# Substitutions in a minibinder against a Bdellovibrionales thioesterase

The target is a thioesterase from unclassified Bdellovibrionales.

Target sequence: MSKHQKHIWHFTVLEDHLDSFSHMNHATYLQLFEQARWELVTERGYGLKKILATQIGPTILEAHIHYNRELLLRENITIETECTEYRRKIGKIFQRMINSQGQEAATLEIKLGLFDLKTRKLIAPTNEWLHAIDAESL

Starting minibinder: GPKATRELAGTTYTATLSLDKKGNLVVTLRDSDGKDHIATLENTNAKEWVEKLKSVDFKAFGNNVVITLEDKDGDTLRISVPAEWFGLDLSQ

Every structure and effect reported here comes from computational prediction of the interface, not from measurement.

## The binder's 42–45 loop and pairing strand

Step 1, E42Q+N43T, leaves predicted affinity about the same. In this binder loop, Q42 gains hydrogen bonds to the backbone of target N99 and G102, while T43 gives up the asparagine's contacts with target T78 and I98. Gain and loss may cancel, and the starting design remains the running best.

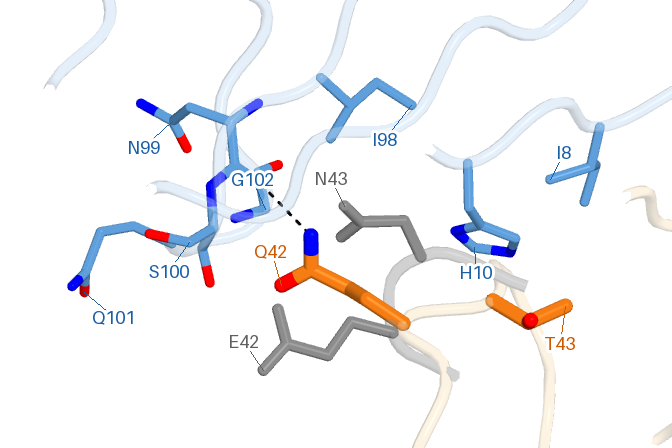
E42Q+N43T near target I8, I98, N99 and G102, with old side chains gray, new ones orange and target residues blue. Each close-up shows one of several predicted models, with close polar atoms joined by dashes; the description keeps to bonds found in a majority of the models.

Step 2, K59E+L77K, gives a far poorer predicted binder with no reliable placement. Binder K59 normally forms a salt bridge with target E43, which a glutamate would probably repel. Binder L77, on the strand that pairs with the target's backbone, lies against target K6 and I8, where lysine may also meet repulsion.

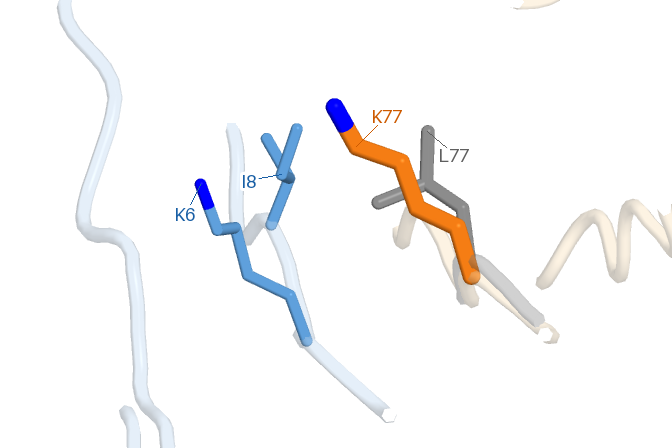
L77K overlaid on the earlier pose, beside target K6 and I8.

In step 3, I79R+P82S, predicted affinity is much lower, and again no dependable complex emerges. Both replaced residues sit on the pairing strand, I79 against target I8 and P82 against target H10, suggesting that this face favors nonpolar side chains.

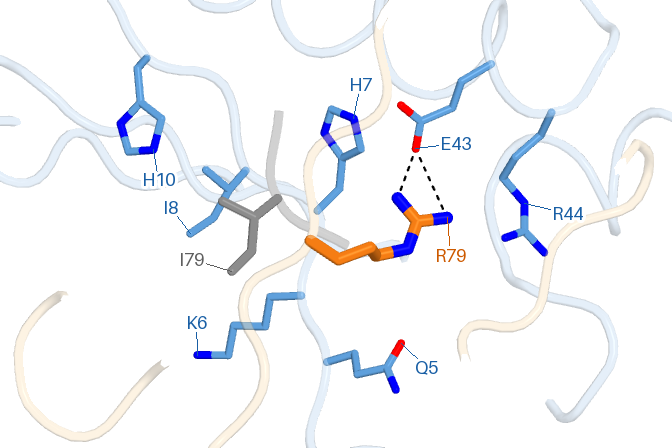
I79R with target residues including I8 and H10.

Step 4, N45S+V81A, yields a better predicted binder and becomes the running best. Binder A81 rests against target H10, which valine only grazes, and binder T76 gains a backbone hydrogen bond with target K6. The smaller residue may let the strands settle together, although S45 could contribute despite making no consistent contact.

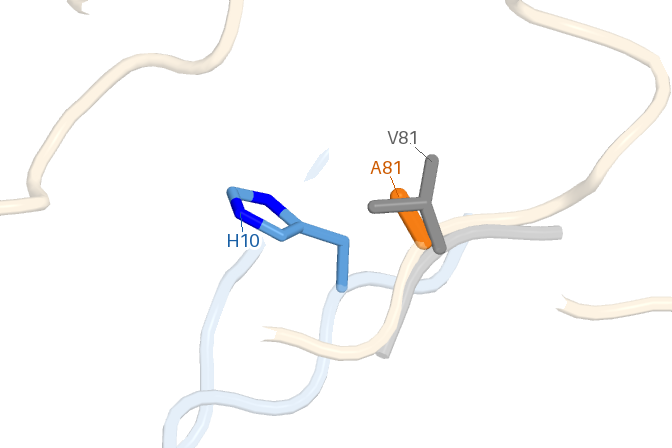
V81A beside target H10.

## The target helix and neighboring strands

Step 5, F61M, lowers predicted affinity. On its binder strand, methionine keeps the phenylalanine's contacts with T42 and E43 of the target helix and adds E39, but binder T76 loses its backbone bond. The rigid ring may support the arrangement better than a flexible chain.

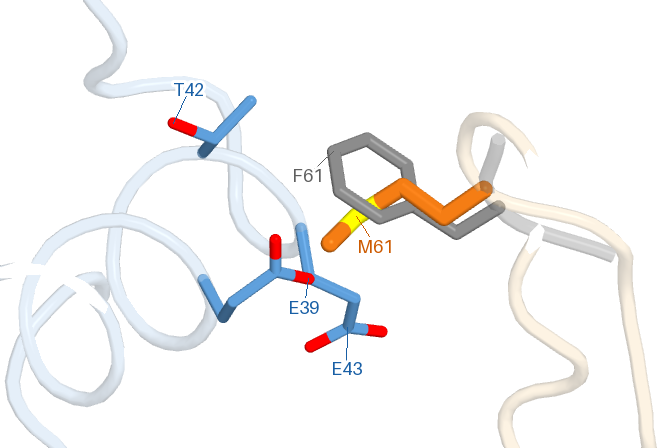
F61M against target E39, T42 and E43.

With E42V+N64R in step 6, predicted affinity is higher, and both substitutions are carried forward. Where binder N64 only brushes target W9, arginine extends from its strand to lie against that ring, hydrogen bond to the target H10 backbone and form a salt bridge with target E39. Binder V42 contacts target S100 and bonds through its backbone to target T78. This step does not separate their contributions.

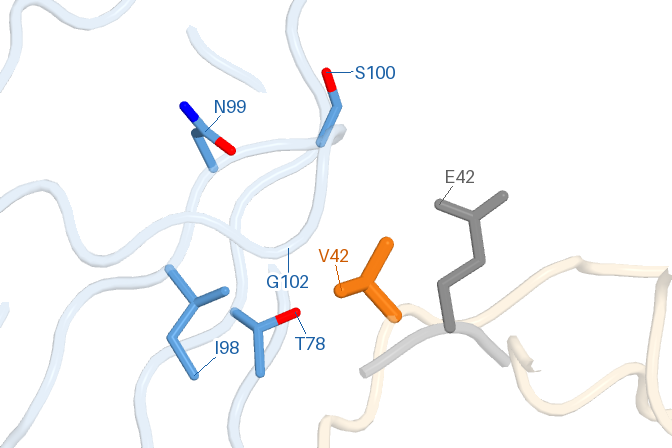
E42V near target T78, I98 and S100.

Step 7, D75E+R78H, produces a much poorer predicted binder that cannot be placed with confidence. On the pairing strand, D75 has only marginal contact with target K3, whereas R78 lies against target H7 and forms a salt bridge with target E43. The shorter, mostly neutral histidine is a plausible cause.

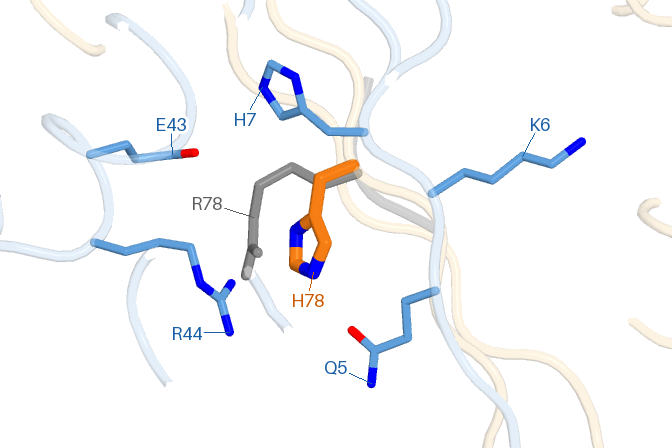
R78H overlaid on the earlier pose, near target H7, E43 and R44.

Step 8, R64L+T76W, sharply lowers predicted affinity. Binder W76 exchanges a hydrogen bond to target Q5 for packing and bonds to the backbone of target K6. L64, however, loses the arginine's salt bridge and hydrogen bond and scarcely reaches target W9.

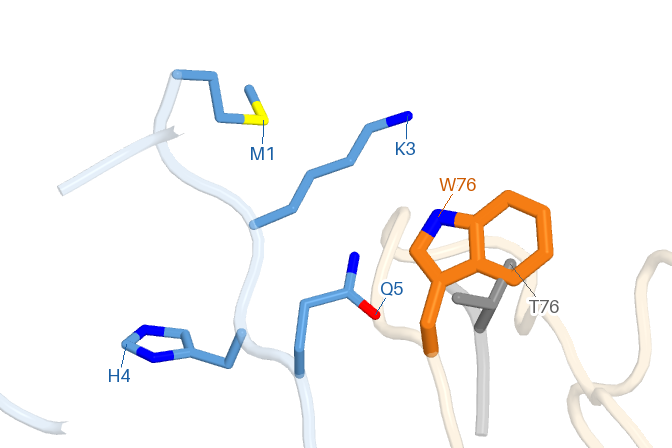
T76W beside target K3, H4 and Q5.

In step 9, R64I alone makes a far poorer predicted binder. Isoleucine loses the contacts with target W9 and H10 and only skims target E39, which binder F61 and S80 also release. Together with the leucine variant, this suggests that the position needs arginine's reach and charge.

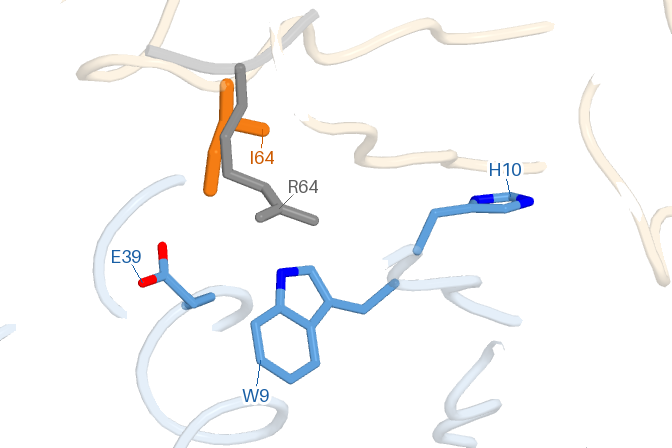
R64I facing target W9, H10 and E39.

## Around target H10

Step 10, W85F, raises predicted affinity and gives the new running best. In this binder loop, phenylalanine stays against target H10 and N76 but gives up contact with target F11 and a hydrogen bond to target T12. Meanwhile binder N43 regains target I98 and N99, and binder T44 regains target I8. The smaller ring may allow their loop to seat more closely.

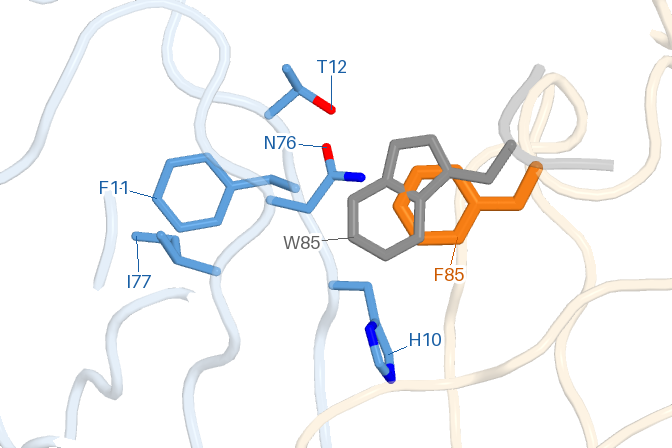
W85F among target H10, F11, T12 and N76.

After T44V+P82N in step 11, predicted affinity is far lower. Valine lacks the hydroxyl that lets binder T44 hydrogen bond to target H10, and it hardly meets target I8. Binder N82 retains little of proline's contact with H10, so both substitutions loosen the hold on the same target histidine.

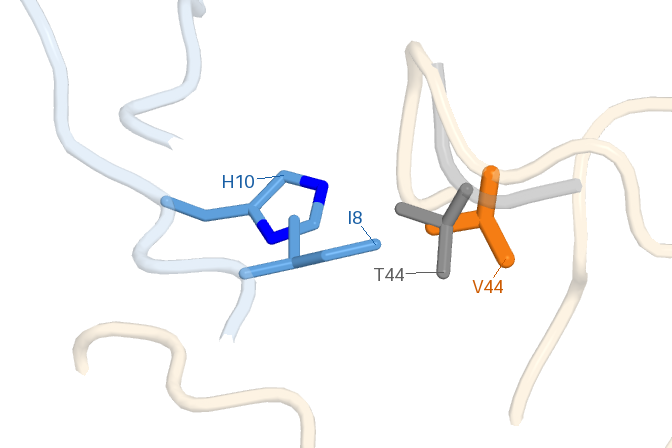
T44V beside target I8 and H10.

## The pairing strand and the target's N-terminal segment

Step 12, R78E, is a much poorer predicted binder. Glutamate keeps the contact with target H7 and the backbone bond with target I8, but loses the backbone bond with target K6 and the salt bridge with target D134. It also brings negative charge near target E43. A positive side chain appears to suit this site, even with target R44 close by.

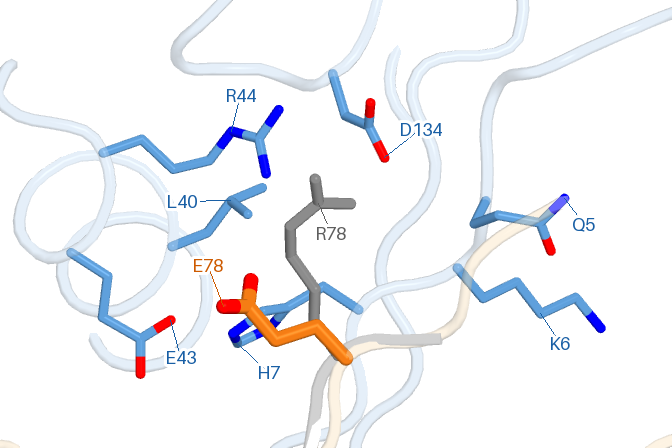
R78E near target H7, E43, R44 and D134.

Step 13, D75L+A81R, has much lower predicted affinity and no reliable pose. In the running best, binder D75 forms a salt bridge with target K3 and a hydrogen bond to target H4, neither available to a leucine side chain. Arginine may also crowd the place where binder A81 meets target H10.

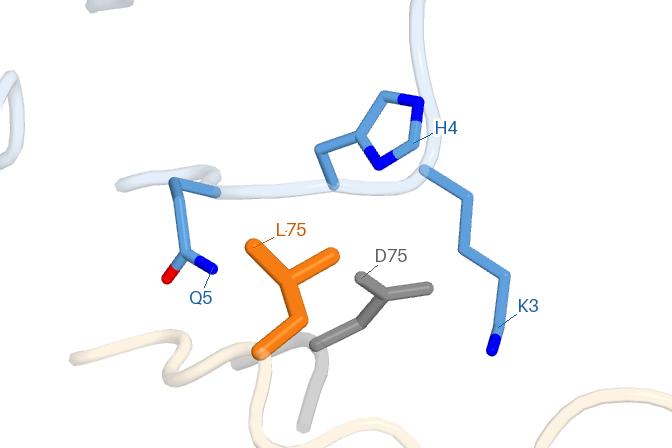
D75L overlaid on the earlier pose, beside target K3, H4 and Q5.

In step 14, N43Y+D75V gives a far poorer predicted binder. Tyrosine contacts target I8 in place of target T78, I98 and N99. Binder V75 still touches target K3 but loses the salt bridge and the bond to target H4. Either loss of polar contacts could be responsible.

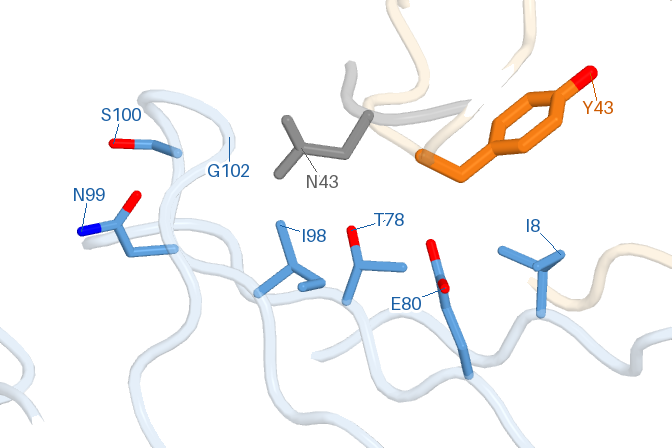
N43Y near target I8, T78, I98 and N99.

Step 15, L41H+R78T, lowers predicted affinity steeply, and the binder adopts a different pose. Its strand residue 41 moves from target H10 to L30, while binder T78 pairs with the backbone of target A63 and I65. These contacts describe the relocation without showing which substitution drives it.

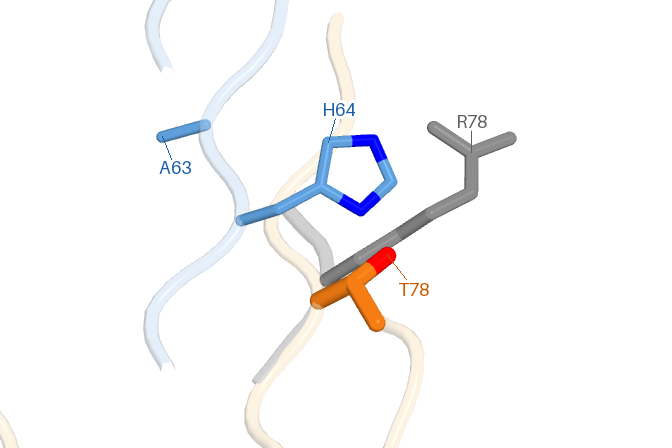
R78T near target A63 and H64, with the old binder overlaid on the new pose.

## The flanks of the pairing strand

With F85Y in step 16, the design is a much poorer predicted binder. The pose shifts, and tyrosine keeps no lasting contact where phenylalanine meets target H10 and N76. Because the larger tryptophan is accommodated here, the placement of the added hydroxyl is a likelier cause than size alone.

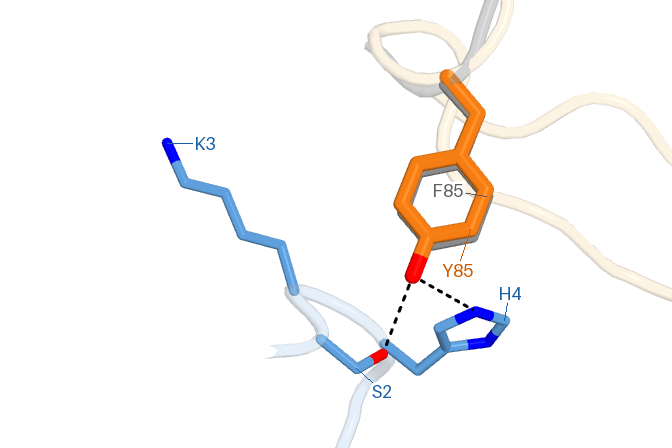
F85Y with target S2, K3 and H4, the old binder overlaid on the new pose.

Step 17, F61E+D71N, leaves predicted affinity far lower, in a different pose where neither residue steadily engages the target. E61 puts an acid in place of the ring that lies against target E39, T42 and E43, probably causing repulsion. N71, on the next binder strand, removes the charge that pairs with target K3.

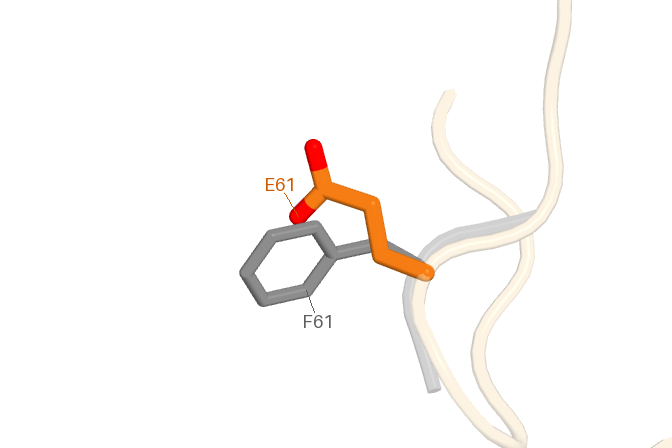
F61E with the old binder overlaid on the new pose and no target residue near enough to draw.

## The whole interface

The best design overall is that of step 10. It carries E42V+N45S+N64R+V81A+W85F and is a far better predicted binder than the start, with a confidently modelled interface.

Final sequence: GPKATRELAGTTYTATLSLDKKGNLVVTLRDSDGKDHIATLVNTSAKEWVEKLKSVDFKAFGNRVVITLEDKDGDTLRISAPAEFFGLDLSQ

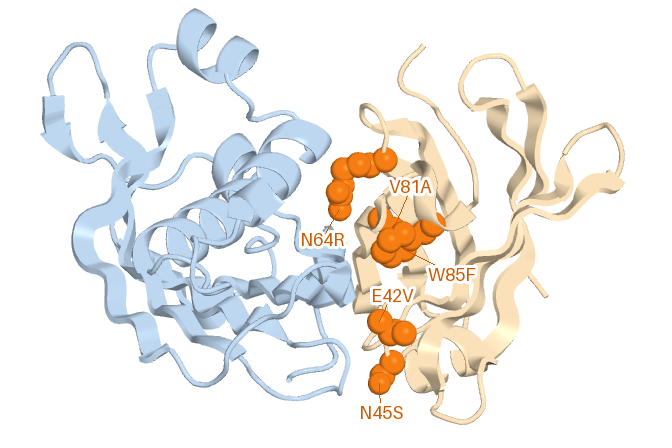
The final complex, with the target pale blue, the binder pale orange and side chains that differ from the start as orange spheres.

The predictions favor a binder strand whose residues 76, 78 and 80 pair with the target backbone from H4 to H10, with nonpolar L77 against target K6 and I8. Around target H10 they favor packing by binder L41, A81, P82 and F85 and a hydrogen bond from binder T44. At position 85, phenylalanine is preferred to tryptophan and strongly preferred to tyrosine.

Charges are best matched locally. The target's acidic E39, E43 and D134 meet long, positive side chains at binder R64, K59 and R78, while binder F61 lays an aromatic ring on the helix. Target K3 meets acidic binder D71 and D75. Single substitutions support the choices at 61, 64, 78 and 85, while the others rest on modelled contacts and paired substitutions. The predictions disfavor acids facing the target helix, aliphatic replacements for binder R64 or D75, and charged or polar replacements along the nonpolar face of the pairing strand.